Interviewer: The target is phosphohistidine phosphatase from Cytophagia, or possibly one domain of it: MKSNKTGNKKLYIVRHAKSSWGNAHLSDFERPLNHRGENDAPDMGQRLAMKGVKPSLIISSPANRALTTAKVISAKIGYPVSDIMEEERLYHASTRTIKTLLSRVADEHDTVMIFGHNPGLTYLINEISNFDLDNLPTCAVCGIEFEMESWKDIQTTRGHQFYYDYPKSKKD

The starting design is a 67-residue minibinder: QERPSDSEPFDDQMARVPELRSAVDAAFFIPDLGLAFAALAEVDLSQLSPRYRRTLRRTLLSEHDED

The predicted pose of the binder on its target:
Amino acid sequence: MKSNKTGNKKLYIVRHAKSSWGNAHLSDFERPLNHRGENDAPDMGQRLAMKGVKPSLIISSPANRALTTAKVISAKIGYPVSDIMEEERLYHASTRTIKTLLSRVADEHDTVMIFGHNPGLTYLINEISNFDLDNLPTCAVCGIEFEMESWKDIQTTRGHQFYYDYPKSKKD
Amino acid sequence: QERPSDSEPFDDQMARVPELRSAVDAAFFIPDLGLAFAALAEVDLSQLSPRYRRTLRRTLLSEHDED
Repeated sequence: MKSNKTGNKKLYIVRHAKSSWGNAHLSDFERPLNHRGENDAPDMGQRLAMKGVKPSLIISSPANRALTTAKVISAKIGYPVSDIMEEERLYHASTRTIKTLLSRVADEHDTVMIFGHNPGLTYLINEISNFDLDNLPTCAVCGIEFEMESWKDIQTTRGHQFYYDYPKSKKD
Repeated sequence: QERPSDSEPFDDQMARVPELRSAVDAAFFIPDLGLAFAALAEVDLSQLSPRYRRTLRRTLLSEHDED
């Protein structure tokens, strides 16, 4: 059987969970999740697990709040926490920087999840997909599917949003 | 909609004034919410569409508010 060369690439975009400036001695890089973020991250991870979300590559900003969110969600979906790729270029990244980073992902990865920061993630979603957001909430997850064979094509391909969820979307 | 840059990528709008990006980034690194908003208020954001300006302000608030 011939393999299908028309790969669909899936990208999950996650904004870090709610964070704290409560300790003025900590830098922006170091500031941790706050109480709400500590509750939201495992909740969103569980929702993703129930949907069977299984990325083959998780890339996170190394900022404490983003990496902590990534570790919590990874654990819930069964992705080895030690395999999370820390990428400094995701720390307060521009849309151009994120697209360049994604364009270099190895093509065997059909499903990628990235953890980063607003406003860049909101702008990225609007630039690369049919979805139209004013604001990506903390710990929101946006899934975009691309009809492309290579991640190199992300620079010129517009994807279709197929998933969107955020902590307050449910009245639990 | 009449937006000076709604069809133009955010990075391209920011690049029109090189100091704009560094000034916006500086506001985001300030721990005190009042000082962070004061710093952002000193930045001339007229080169950004109204939508991008709203997203910037909402992001700054959400990085500081308690819930």

Where do they meet?

Designer: The binder's fourth helix runs from the target's Asp132 and Asp134, across Tyr123 and Pro119, to a basic cluster of Arg15, Arg31 and Arg65. Its first helix meets target residues Ser94 to Arg96, and its second lies against the target's His92. Every structure and binding effect here is computed, not measured.

Interviewer: The first trial is L56Q+D67E. Binder Leu56 rests on the target's Pro119, while Asp67 only grazes target Lys18, Arg36 and Lys168. Suppose both substitutions go in. What happens to binding?

Designer: It is predicted to weaken. Gln56 hydrogen-bonds to target Tyr123 but gives up Pro119, and Glu67 stays peripheral. Losing nonpolar packing may be the cost, though the two changes aren't separated.

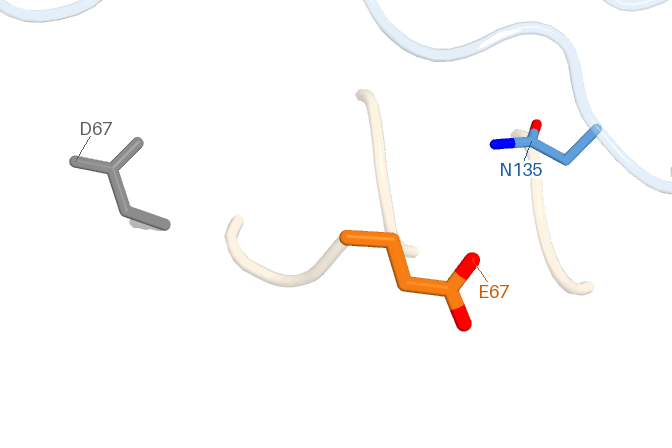
D67E and target Asn135, with the old binder overlaid on the new pose, the old side chain gray, the new one orange and target residues blue. In every panel, a dashed line is a polar contact in that particular model; only those that persist from model to model count as bonds in the text.

Interviewer: Binder Arg51 forms salt bridges with target Asp132 and Asp134 and bonds to the Leu133 backbone. Is R51Y tighter or looser than the running best, still the starting design?

Designer: Looser, by prediction. Tyr51 can't be placed reliably, so no contacts are available to explain it.

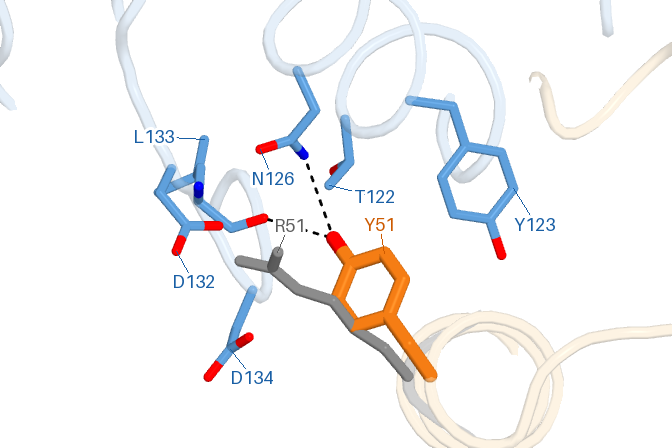
R51Y with target Asp132, Leu133 and Asp134.

Interviewer: Binder Thr55 sits against target Thr122 and Tyr123 and bonds to the Asp134 backbone. Is T55Y predicted to strengthen or weaken binding?

Designer: To weaken it. Tyr55 touches target Tyr123, Leu133 and Asp134 and bonds to Asp132, but binder Arg51 loses its links to Leu133 and Asp134. The ring may crowd its neighbours.

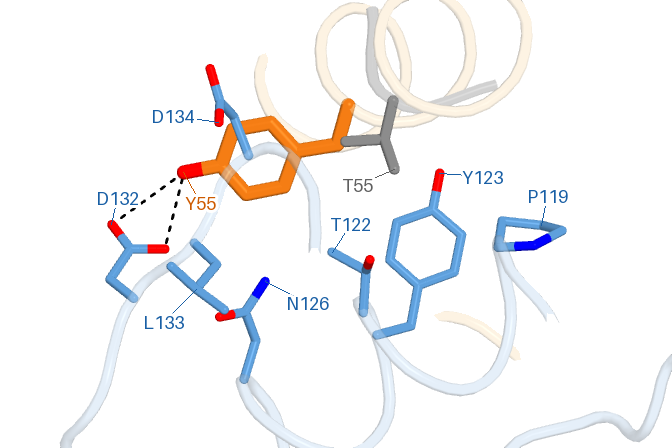
T55Y with target Tyr123, Asp132, Leu133 and Asp134.

Interviewer: What would you anticipate from L56A, shortening the binder leucine that meets target Pro119?

Designer: A decline in predicted binding. Ala56 merely brushes target Tyr123, and binder Arg51 loses the same links. Alanine is probably too short to cover the proline's nonpolar ring.

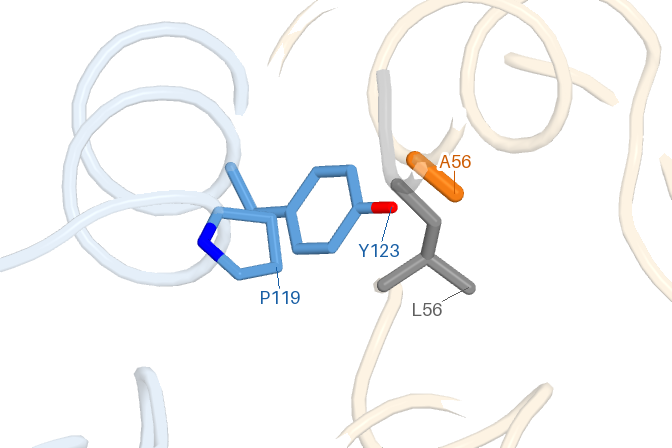
L56A with target Pro119 and Tyr123.

Interviewer: Binder Phe28 skims target Trp21 and Asp28, while Phe29 lies against target Asp28 and His92. Would F28L+F29R leave binding unaffected?

Designer: No, predicted binding rises greatly, and this becomes the running best. Leu28 settles against target His92 and Pro119, while Arg29 keeps its predecessor's partners. Binder Thr59 also gains a hydrogen bond to target Asn118. Leucine may fit where the rigid ring can't, and arginine may suit the nearby acid, but the credit belongs to the pair.

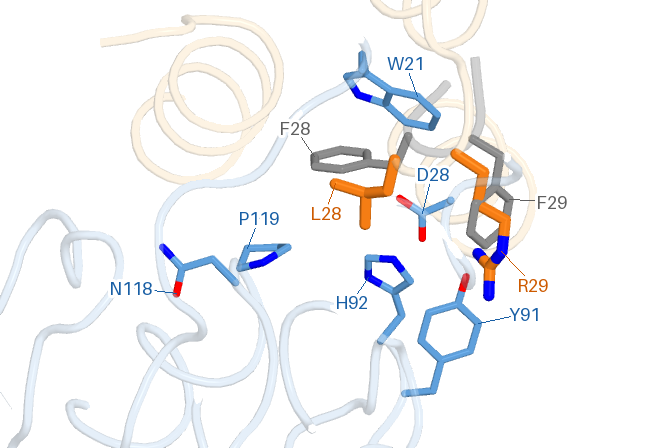
F28L+F29R with target Trp21, Asp28, His92 and Pro119.

Interviewer: Suppose R29Y replaces that arginine, next to target Asp28 and His92. What happens?

Designer: Modelled binding weakens. Tyr29 keeps both contacts and adds target Tyr91, so lost packing isn't the explanation. A positive charge may simply suit Asp28 better, although no salt bridge appears.

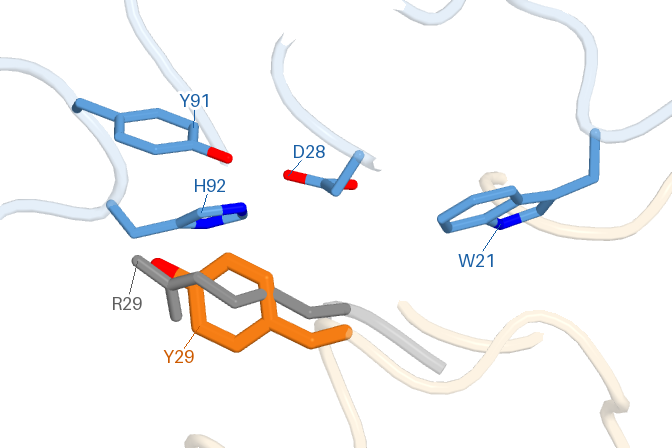
R29Y with target Asp28, Tyr91 and His92.

Interviewer: Binder Ile30 hardly reaches target Trp21. Glu63 forms salt bridges with target Arg15, Arg31 and Arg65 and bonds to His16. Is I30R+E63F tighter or looser than the running best?

Designer: Far looser, in the prediction. Arg30 remains marginal, and Phe63 leans on target Trp21 with all those polar links gone. Removing a carboxylate from so basic a pocket is the likelier cause, though neither substitution is isolated.

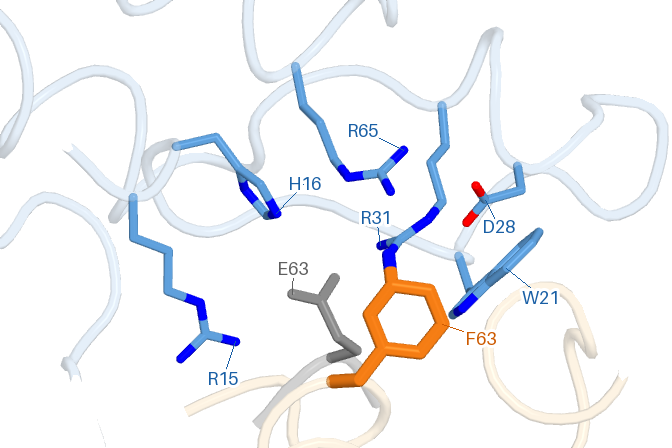
E63F with target Arg15, His16, Trp21, Arg31 and Arg65.

Interviewer: Binder Asp11 hydrogen-bonds to target Thr95 and the backbone of Arg96, and also rests against that arginine. Does D11H strengthen or weaken binding?

Designer: It is predicted to weaken it. His11 finds no stable partner. Binder Asp12 loses its salt bridge to target Arg96, and binder Phe10 its backbone bond to target Glu127. A small carboxylate probably suits the exposed backbone amides at the start of this target helix.

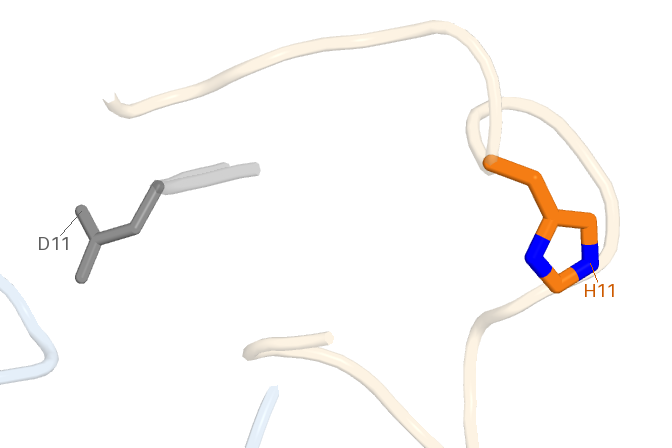
D11H, with the old binder overlaid on the new pose and no target residue near enough to draw.

Interviewer: Binder Leu28 contacts target His92 and Pro119, while Asp67 just skirts target Lys18, Arg36 and Lys168. What do you anticipate from L28F+D67L?

Designer: A computed decline. Phe28 makes only glancing contacts, and the Leu67 backbone bonds to target Arg36. That fits the idea that leucine seats better at 28, but the tail substitution could contribute.

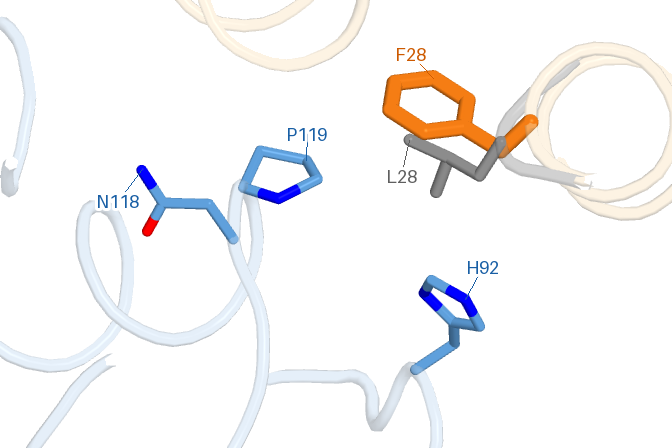
L28F with target His92, Asn118 and Pro119.

Interviewer: Is it true that D11W, replacing the aspartate bonded to target Thr95 and Arg96, leaves binding unaffected?

Designer: No, predicted binding drops. Trp11 lies on target Ser94 and Thr95 and still bonds to Thr95, but the Arg96 backbone bond disappears, as does binder Phe10's bond to target Glu127. Added surface apparently can't replace the aspartate's hydrogen bonding.

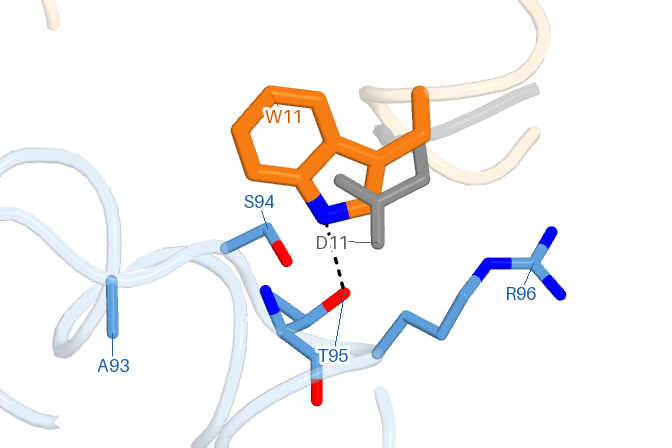
D11W with target Ser94, Thr95 and Arg96.

Interviewer: Binder Ser62 hydrogen-bonds to target Arg15 and, through its backbone, to Lys18. Suppose S62E is introduced. What follows?

Designer: Little change in predicted binding, so the running best stands. Glu62 forms a salt bridge with target Arg15, keeps Lys18 and bonds to Asn135. However, binder Glu63 loses its bridge to target Arg65, and binder Arg54 its bridge to target Asp134. The gains and losses may cancel.

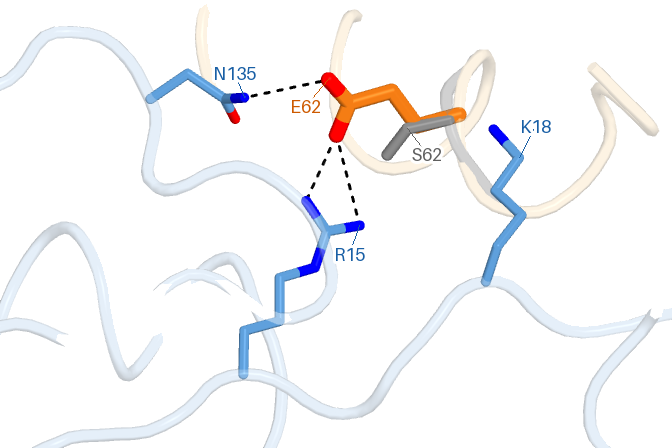
S62E with target Arg15, Lys18 and Asn135.

Interviewer: Binder Pro31 rests on target Trp21, and Thr55 still meets target Thr122, Tyr123 and the Asp134 backbone. Is P31M+T55W tighter or looser?

Designer: Much looser, as modelled. Met31 adds target Ala24 and Trp55 adds target Asn126, yet binder Phe10, Asp11 and Thr59 each lose a contact. The extra bulk may shift the binder, though this trial can't say which substitution is responsible.

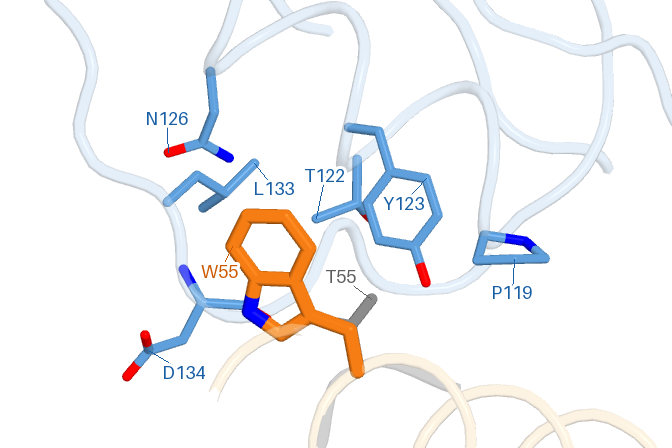
T55W from the paired substitution, with target Thr122, Tyr123, Asn126 and Asp134.

Interviewer: T55D puts an acid in place of that threonine, with its bond to the target's Asp134 backbone. Is it predicted to strengthen or weaken binding?

Designer: To weaken it sharply. Asp55 keeps target Tyr123 but loses Thr122 and the backbone bond, and sets a negative charge beside Asp134. Binder Arg51 also loses its bridge to that residue. Repulsion is a plausible cause.

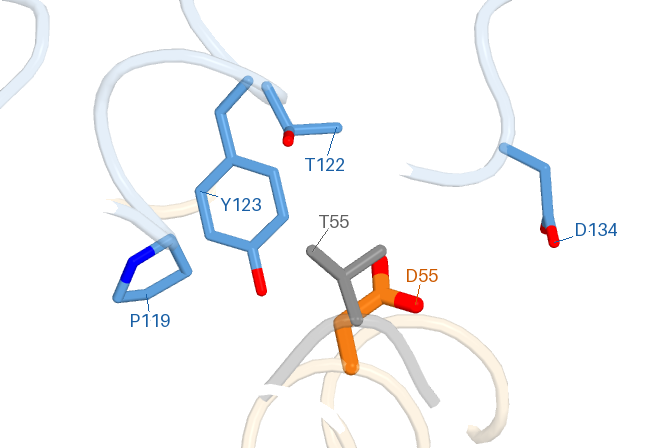
T55D with target Thr122, Tyr123 and Asp134.

Interviewer: What would you anticipate from T55W alone, at the same spot against target Thr122 and Tyr123?

Designer: A large predicted decline, even without P31M. Trp55 keeps the threonine's partners and adds target Asn126 and another bond to Asp134, while binder Thr59 loses its bond to target Asn118. The contacts hardly explain so big a drop, but together with T55Y it suggests limited room.

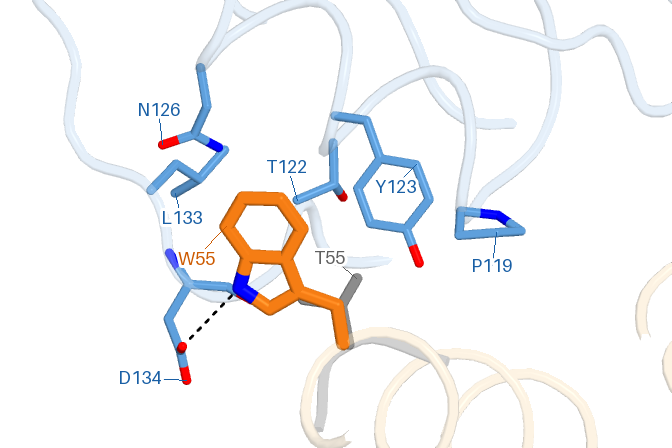
T55W alone, with target Thr122, Tyr123, Asn126 and Asp134.

Interviewer: Binder Tyr52 lies against target Tyr123 and bonds to it through its own backbone. Would Y52F leave binding unaffected?

Designer: No, computed binding rises, and Y52F joins the running best. Phe52 keeps both interactions, since neither needs the hydroxyl. Binder Phe10 gains packing with target Ser94, Thr95 and Pro119, although some contacts go, including binder Leu28's with Pro119. Removing the hydroxyl may let Phe10 settle closer.

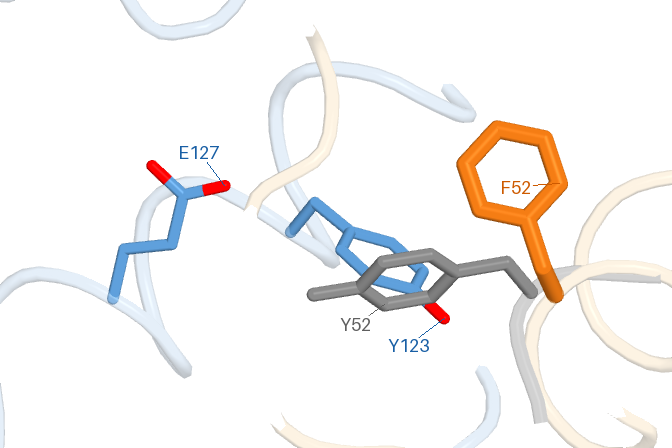
Y52F with target Tyr123 and Glu127.

Interviewer: Binder Arg51 now touches target Tyr123 and bridges to Asp132 and Asp134. Suppose R51H goes in. What happens?

Designer: Binding is expected to improve, and this is carried forward too. His51 gives up the salt bridges but nestles against target Tyr123 and Asp134, bonding to the tyrosine and the aspartate's backbone. Binder Pro4 comes to rest on target Asp132 to Asp134. A compact polar ring may fit where tyrosine doesn't, leaving room for the binder's N-terminus.

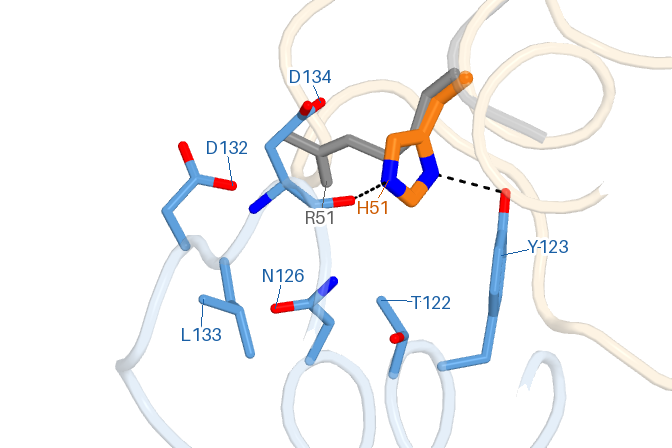
R51H with target Tyr123, Asp132, Leu133 and Asp134.

Interviewer: Binder Phe10 spans target Ser94, Thr95, Pro119, Gly120 and Tyr123, with a backbone bond to Glu127. Does F10I strengthen or weaken binding?

Designer: The prediction is weaker binding. Of those partners Ile10 keeps only Tyr123, and binder Pro4 loses its packing. The shorter, branched side chain probably can't cover the same surface as a flat ring.

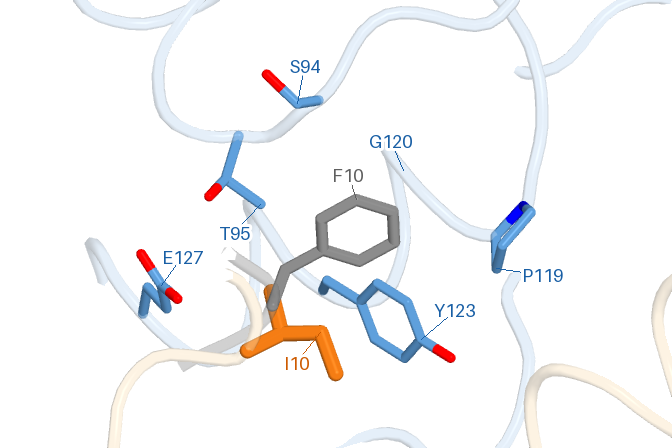
F10I with target Ser94, Thr95, Pro119, Gly120 and Tyr123.

Interviewer: Binder Leu28 still rests on target His92. What outcome would you anticipate for L28N?

Designer: A steep fall in predicted binding. Asn28 only grazes target Trp21, Asp28, Arg31 and His92, and binder Pro4 again loses its packing. Asparagine has a similar branched shape but is polar, so leucine's nonpolar character probably matters.

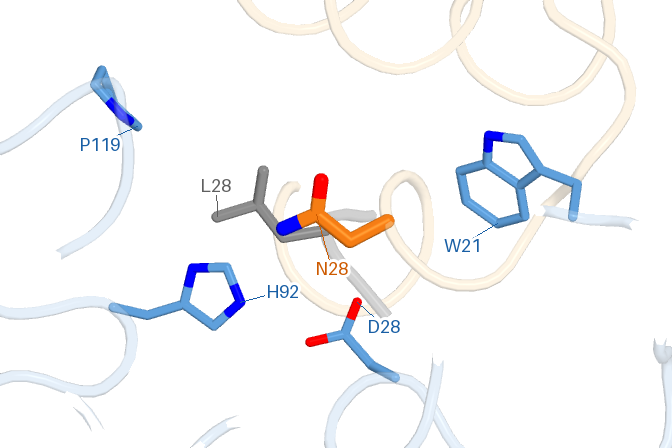
L28N with target Trp21, Asp28, His92 and Pro119.

Interviewer: Which design ranks best overall?

Designer: The one carrying F28L+F29R+R51H+Y52F, predicted to bind far better than the start, with a confidently modelled interface: QERPSDSEPFDDQMARVPELRSAVDAALRIPDLGLAFAALAEVDLSQLSPHFRRTLRRTLLSEHDED

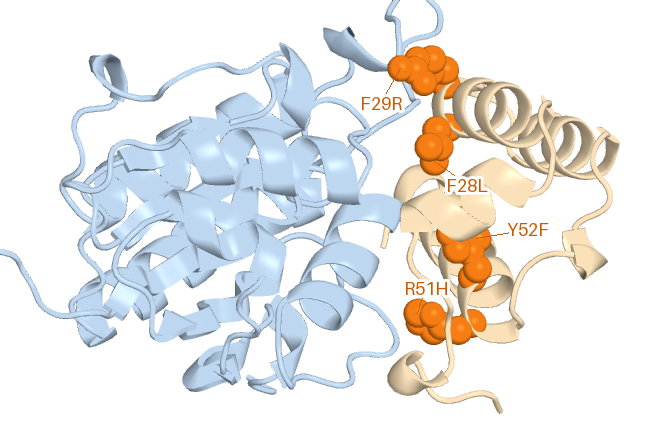
The whole final complex, with the target pale blue, the binder pale orange and the side chains that differ from the start as orange spheres.

Interviewer: So what does this target want from a binder?

Designer: The predictions favor nonpolar cover around the target's His92, Pro119 and Tyr123, supplied by phenylalanine at binder positions 10 and 52 and leucine at 28 and 56. They favor acids where the target offers hydrogen-bond donors and positive charge: binder Asp11 at target Thr95 and Arg96 and, judging from a paired substitution, binder Glu63 in the arginine cluster. Elsewhere on the binder, they prefer histidine at 51, arginine over tyrosine at 29, and a small, neutral threonine at 55, while 62 accepts serine or glutamate.

They argue most strongly against tryptophan or aspartate at 55 and asparagine at 28, and also against tyrosine at 51 or 55, rings at 11, and smaller side chains at 10 or 56. Extra local contacts often come with losses elsewhere, so each substitution has to be judged across the whole interface.